Target: ABM domain-containing protein from Gammaproteobacteria, possibly a single domain of it: MGKESIQLVVDFDIHELDTFLSVAQACSDYVASNEAGTLNYDWYIAPDKKSGKLLETYENQQALETHLLGPVFTEIGPQFKKSIRWQAFQSFGELPPLFHELLGAIPNENWPTAAIKLRG

Starting nanobody, numbered sequentially along the chain: QVQLVESGGGLVQAGGSLRLSCAVSGRTFSDYDFGWFRQAPGKEREFVAGIYANGGNTYVADSAKGRFTISRDNAKNSVYLQMDSLKPEDTALYYCAAYDSRSAFYVNLPPNYDYWGQGTQVTVSS

Folding the sequences together gives this model.
Amino acid sequence: MGKESIQLVVDFDIHELDTFLSVAQACSDYVASNEAGTLNYDWYIAPDKKSGKLLETYENQQALETHLLGPVFTEIGPQFKKSIRWQAFQSFGELPPLFHELLGAIPNENWPTAAIKLRG
Amino acid sequence: QVQLVESGGGLVQAGGSLRLSCAVSGRTFSDYDFGWFRQAPGKEREFVAGIYANGGNTYVADSAKGRFTISRDNAKNSVYLQMDSLKPEDTALYYCAAYDSRSAFYVNLPPNYDYWGQGTQVTVSS
Repeated sequence: MGKESIQLVVDFDIHELDTFLSVAQACSDYVASNEAGTLNYDWYIAPDKKSGKLLETYENQQALETHLLGPVFTEIGPQFKKSIRWQAFQSFGELPPLFHELLGAIPNENWPTAAIKLRG
Repeated sequence: QVQLVESGGGLVQAGGSLRLSCAVSGRTFSDYDFGWFRQAPGKEREFVAGIYANGGNTYVADSAKGRFTISRDNAKNSVYLQMDSLKPEDTALYYCAAYDSRSAFYVNLPPNYDYWGQGTQVTVSS
């Protein structure tokens, strides 16, 4: 399993703001309370409130796998319904095989290896 | 809106094969992820196999791995489940289901699915 941090930037469109905010808050509350290895999990929305970005940082592959198998995806995420539409994500760091098994149709651009790192 | 109609179920002896079909109408077929689920009497609906819109990647439940194959045909707007080496425990009502591939992630989670067929019965005699 990789030992380097993994970063994700997830793009989405917002179709029903109130539902999106409620479910996104529930996801964040769960992560804050239960996922010590999720170092960043911040939702940003554009000024017109019709699109957004989710910025995620995991301390390693195991932290990302914990998130992928946890309630955010298995219980809370389905509550988004049609309030958002996922557009794409970019990922930085080596993704675990489980990632590709579980996340199918959303376009993904992976940058697995840093050429130059500030600390290491 | 999307409509799903399953066919191909029936009675088969253990060890036999069946091919289930799911005809899809209403919206652009290529935008959807599809799943086959099954429900035996008194049990909760369980995931059998799923197929993603992007690239046609598949995910098959452990109980069906090596025996069942899911496929899709964009030209015929149809999804298929080839079931080989059938066992009595495969007896169930089999459902085809769909969701917009950009609205959810995991093909194996029933709450992600917006559209469900009425089901086709598969009965495997011992």

All structures and effects on binding described here are computed, not measured.

## Mutant 1

What does D33N, in the binder's CDR1, do to the starting design?

Prediction: Affinity increases, and the swap is kept. Asn33, like Asp33, only grazes the target's Ala105, so the direct contact explains little. The benefit may be indirect, as binder Ser103 and the backbone of binder Asn112 gain hydrogen bonds to target Lys81.

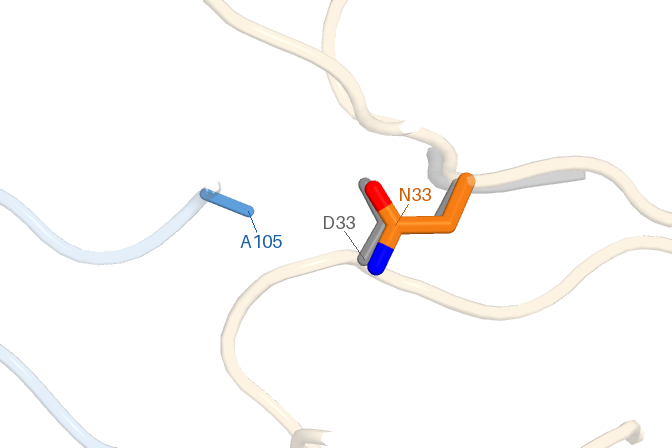
D33N near target Ala105, with the old side chain gray, the new one orange and target residues blue. Only one of the repeated predictions is pictured each time, with dashes for its possible hydrogen bonds; the text counts only contacts that most of the models share.

## Mutant 2

How does F105V, in CDR3, compare with the best design so far?

Prediction: It underperforms in silico. Binder Phe105 nestles against the target's Phe73, Trp86, Phe89, Leu103 and Ile106. Valine retains only Phe73 and Leu103, probably being too short to fill this hydrophobic pocket. The new hydrogen bonds to target Lys81 also disappear.

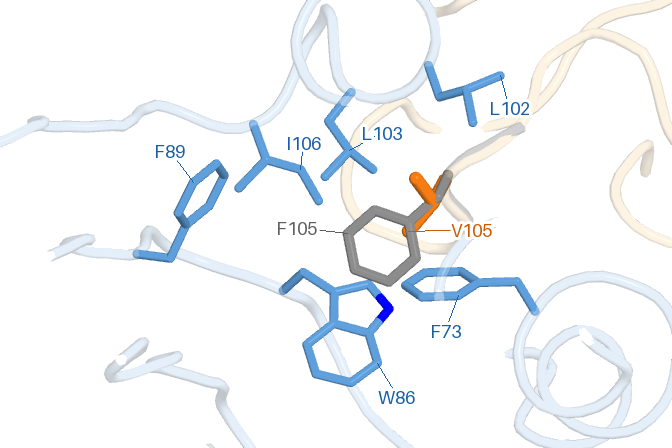
F105V with target Phe73, Trp86, Phe89, Leu102, Leu103 and Ile106.

## Mutant 3

What happens with D114Y in CDR3?

Prediction: The mutant is expected to bind more weakly. Binder Asp114 forms a salt bridge with target Lys81. Tyrosine instead hydrogen-bonds to that lysine's backbone and lies against it and Lys82, while binder Ser103 and Asn112 lose their bonds to Lys81. The added packing apparently does not repay these combined losses.

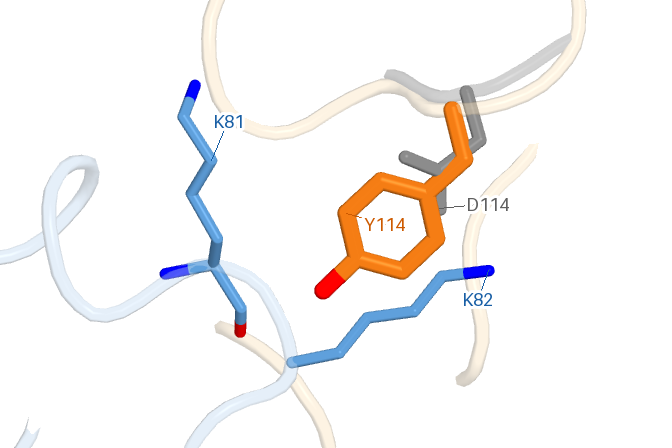
D114Y with target Lys81 and Lys82.

## Mutant 4

How do R102Q and N108H, both in CDR3, fare together?

Prediction: They outperform the best design so far in silico, and both are carried forward. Binder Arg102 puts a positive charge close to the target's positive Arg85. Neutral Gln102 hydrogen-bonds to that arginine, keeps bonds to target Gln87 and the Trp86 backbone, and adds another to that backbone. Binder His108 brushes target Leu102, where Asn108 had no lasting contact.

Relief of repulsion is a plausible cause, though neither swap is tested alone. The gain comes despite binder Ser103, Asn112 and Asp114 losing their links to target Lys81, so those seem dispensable.

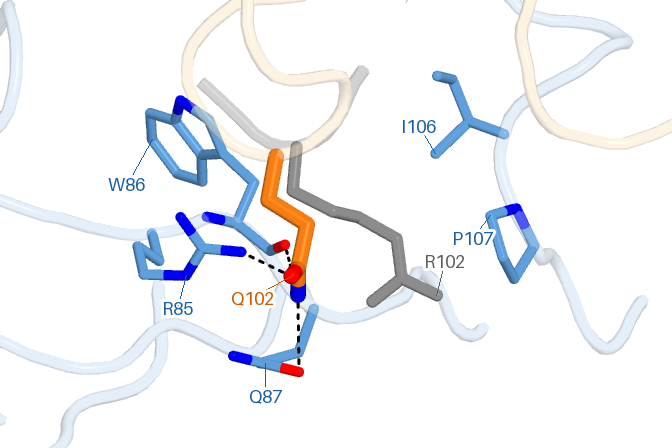
R102Q with target Arg85, Trp86, Gln87, Ile106 and Pro107.

## Mutant 5

What is the effect of L109F in CDR3?

Prediction: Computed affinity decreases sharply. Binder Leu109 rests on target Thr74, and phenylalanine touches both Thr74 and Pro78. The extra contact does not explain the drop, but a bulky, rigid ring may fit poorly against this helix.

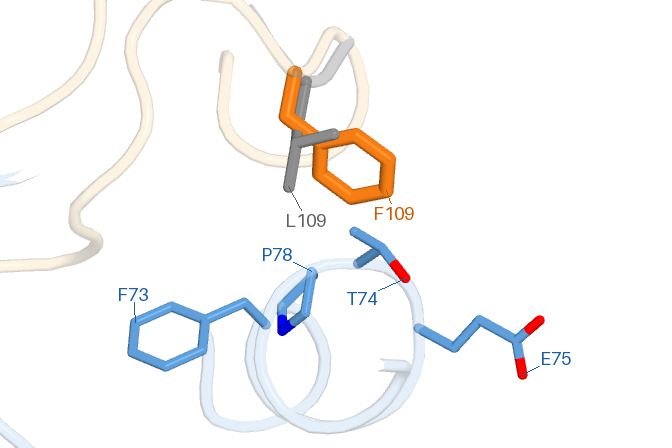
L109F with target Phe73, Thr74, Glu75 and Pro78.

## Mutant 6

What comes of pairing Y52K in CDR2 with Y106S in CDR3?

Prediction: The pair underperforms badly in silico. Binder Tyr52 hydrogen-bonds to the target's Leu102 backbone and touches Ala105. Binder Tyr106 bonds to the target's Leu68 backbone and covers Phe73, Leu102 and Leu103. The mutant cannot be placed reliably on the target, so its contacts are unknown. Losing aromatic packing is a likely cause, but the blame cannot be divided between the swaps.

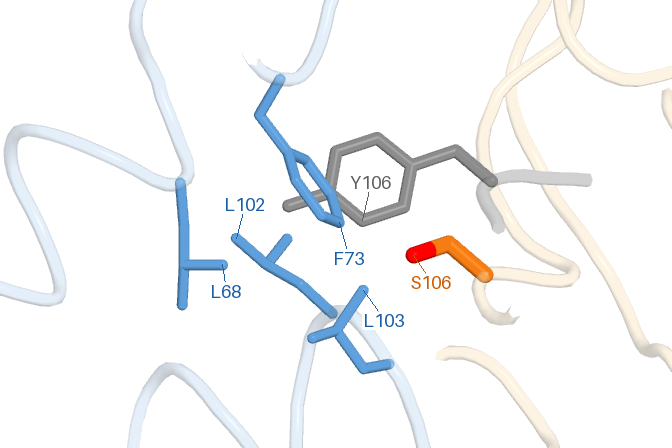
Y106S with target Leu68, Phe73, Leu102 and Leu103.

## Mutant 7

Where do Q102Y and L109V, both in CDR3, leave the design?

Prediction: Computed affinity is about the same, and neither swap is adopted. Binder Tyr102 keeps the packing on target Arg85 and the backbone pairing with Trp86, but lacks glutamine's other hydrogen bonds. Binder Val109 touches target Thr74 as leucine does. Both neutral replacements appear tolerated, although opposing effects could be cancelling.

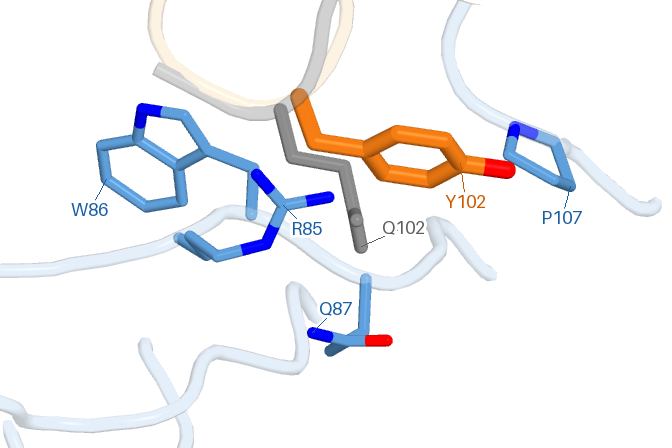
Q102Y with target Arg85, Trp86, Gln87 and Pro107.

## Mutant 8

How does L109M perform in CDR3?

Prediction: Weaker binding is expected. Methionine still meets target Thr74, and binder Tyr52 gains contact with target Gly104, so the contacts offer no clear explanation. Taken with the phenylalanine and valine mutants, this suggests that binder position 109 prefers a compact, branched aliphatic side chain.

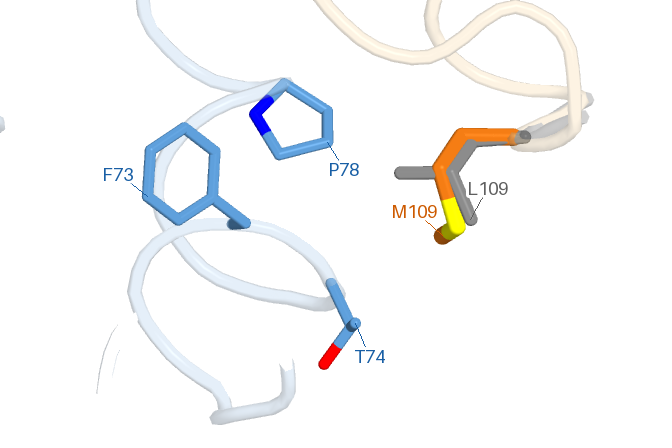
L109M with target Phe73, Thr74 and Pro78.

## Mutant 9

What does F105N do in CDR3?

Prediction: Modelled affinity decreases. Like valine, asparagine reaches target Phe73 and Leu103 but misses Trp86, Phe89 and Ile106, and its polar amide seems ill suited to the pocket. Binder Pro111 also leaves target Pro78. New contacts from binder Tyr52 and Asn54 to target Gly104 and Ala105 evidently fail to compensate.

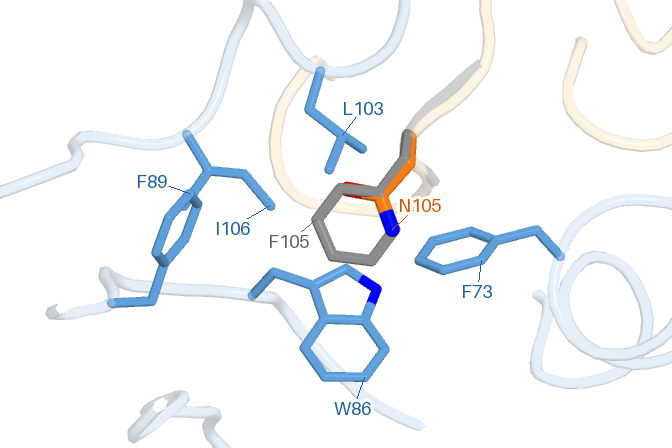
F105N with target Phe73, Trp86, Phe89, Leu103 and Ile106.

## Mutant 10

What follows from D100T in CDR3?

Prediction: This mutant underperforms in silico. Binder Asp100 forms a salt bridge with target Arg85, whereas uncharged threonine finds no stable partner. Binder Gln102 also loses a hydrogen bond to the target's Trp86 backbone. The acid probably helps secure the loop against this strand.

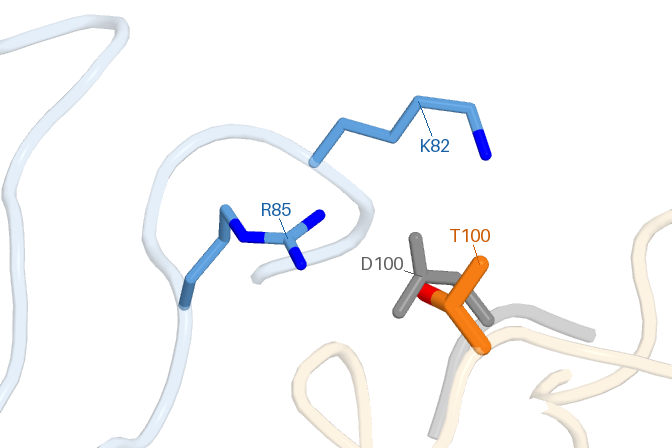
D100T with target Lys82 and Arg85.

## Mutant 11

How does the design respond to G56V in CDR2?

Prediction: It is expected to bind more tightly, and the swap joins the best design so far. Neither glycine nor valine holds a contact with the target, and binder Tyr52 loses its bond to the target's Leu102 backbone, so contacts do not explain the gain. Valine may restrict the loop's shape, but that is conjecture.

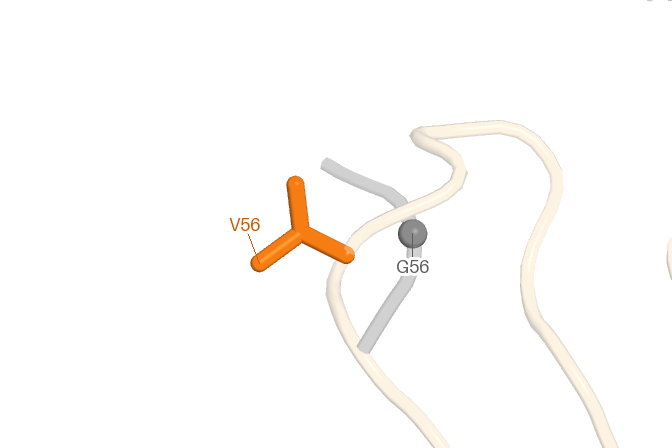
G56V, with no target residue close enough to be drawn.

## Mutant 12

What difference does P110E make in CDR3?

Prediction: Computed affinity is essentially unchanged, and proline stays. Neither residue engages the target consistently, which may be why the position accepts such different chemistry.

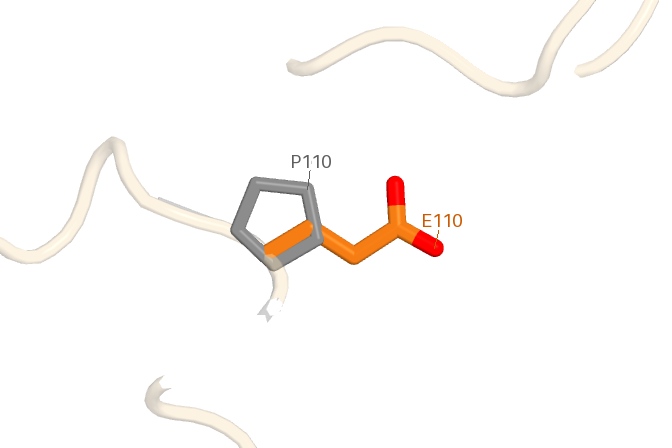
P110E, with no target residue close enough to be drawn.

## Mutant 13

What is the joint effect of N57K and Y59R in CDR2?

Prediction: Together they underperform in silico. Binder Asn57 touches target Ala105, while Lys57 hydrogen-bonds to the backbone of target His100 and Leu103 and rests on His100 and Gly104. Binder Tyr59 lies against target Glu101 and Leu102, but Arg59 only skims Leu102. Binder Tyr52 regains its bond to the target's Leu102 backbone. The lost aromatic packing may outweigh the added bonds, though the swaps are not separated.

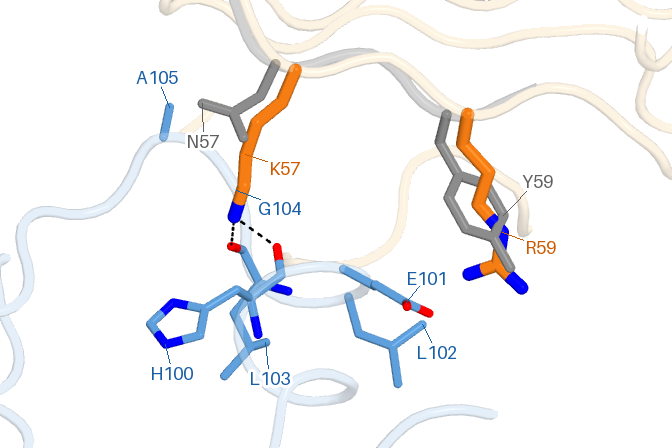
N57K and Y59R with target His100, Glu101, Leu102, Leu103, Gly104 and Ala105.

## Mutant 14

How do D100E and Y106D work out together in CDR3?

Prediction: Much weaker binding is expected. Binder Glu100 preserves the salt bridge to target Arg85. Binder Asp106 loses tyrosine's bond to the target's Leu68 backbone and hardly reaches Phe73, Leu102 and Leu103. A short, charged side chain on this hydrophobic patch is the likelier culprit, although Tyr106 is never replaced alone.

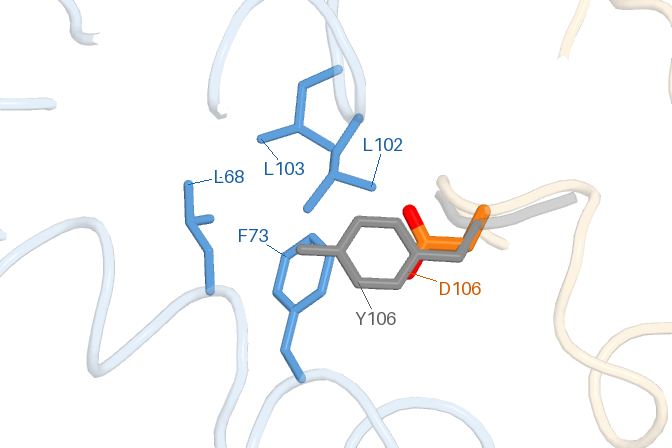
Y106D with target Leu68, Phe73, Leu102 and Leu103.

## Mutant 15

What results from N54G in CDR2?

Prediction: Affinity decreases in the model. Binder Asn54 lightly touches target Ala105, and glycine loses that contact. Binder Asn57 also leaves Ala105, although it and binder Tyr52 gain bonds to the target's backbone. These mixed changes give no clear cause, but glycine may loosen the loop.

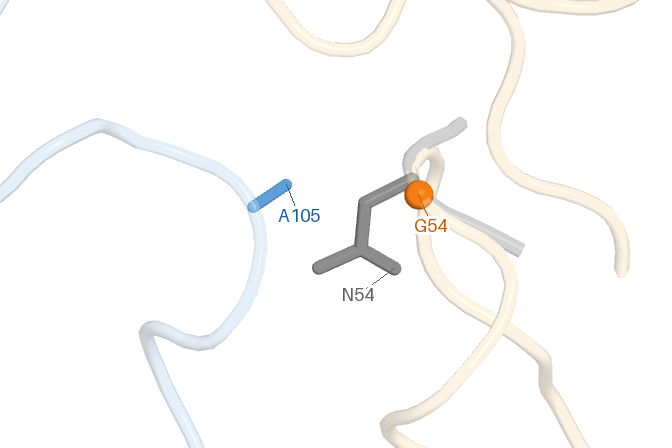
N54G with target Ala105.

## Mutant 16

How does F105P fare in CDR3?

Prediction: It is expected to bind more weakly. Proline keeps target Phe73 and Leu103 but loses Trp86, Phe89 and Ile106, as valine and asparagine do. Binder Tyr52 recovers its bond to target Leu102, and binder Ser103 and Asn112 theirs to target Lys81, yet these do not seem to offset an underfilled pocket.

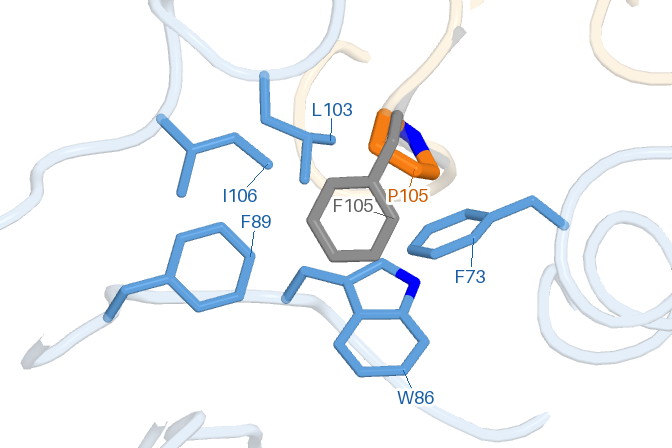
F105P with target Phe73, Trp86, Phe89, Leu103 and Ile106.

## What does this target want from a binder?

The best design overall is mutant 11, carrying D33N, G56V, R102Q and N108H. It is predicted to bind much more tightly than the start, with a confidently modelled interface.

Final sequence: QVQLVESGGGLVQAGGSLRLSCAVSGRTFSDYNFGWFRQAPGKEREFVAGIYANGVNTYVADSAKGRFTISRDNAKNSVYLQMDSLKPEDTALYYCAAYDSQSAFYVHLPPNYDYWGQGTQVTVSS

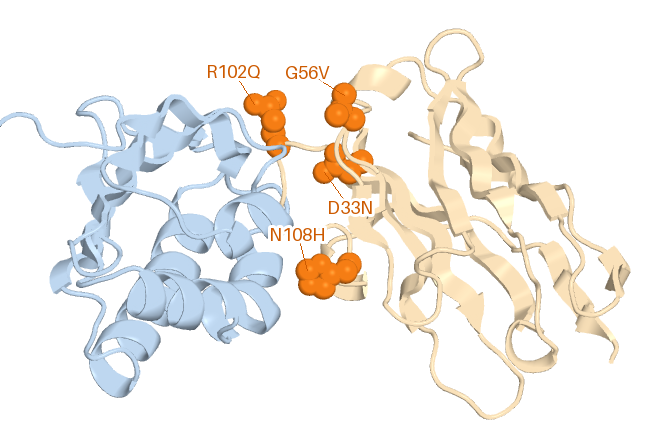
The final complex, with the target pale blue, the binder pale orange and side chains that differ from the start as orange spheres.

The predictions favor an aromatic core in CDR3. Binder Phe105 fills the target pocket lined by Phe73, Trp86, Phe89, Leu103 and Ile106. Binder Tyr106 covers the adjoining hydrophobic patch and bonds to the target's Leu68 backbone, though the evidence for it comes from paired swaps.

Facing target Arg85, they favor an acid at binder position 100 and, less certainly, a neutral residue at 102, whose backbone pairs with target Trp86. Against target Thr74, binder position 109 suits leucine or perhaps valine, while binder Pro111 sits on target Pro78. In CDR2, Tyr52, Asn57 and Tyr59 rest on the target's Glu101, Leu102 and Ala105. Binder Asn33 and Val56 are favored despite little or no direct contact.

The predictions discourage small residues at binder positions 105 and 106, phenylalanine or methionine at 109, glycine at 54, tyrosine at 114 and the Lys57 and Arg59 pair. They also caution against trading hydrophobic packing for peripheral hydrogen bonds.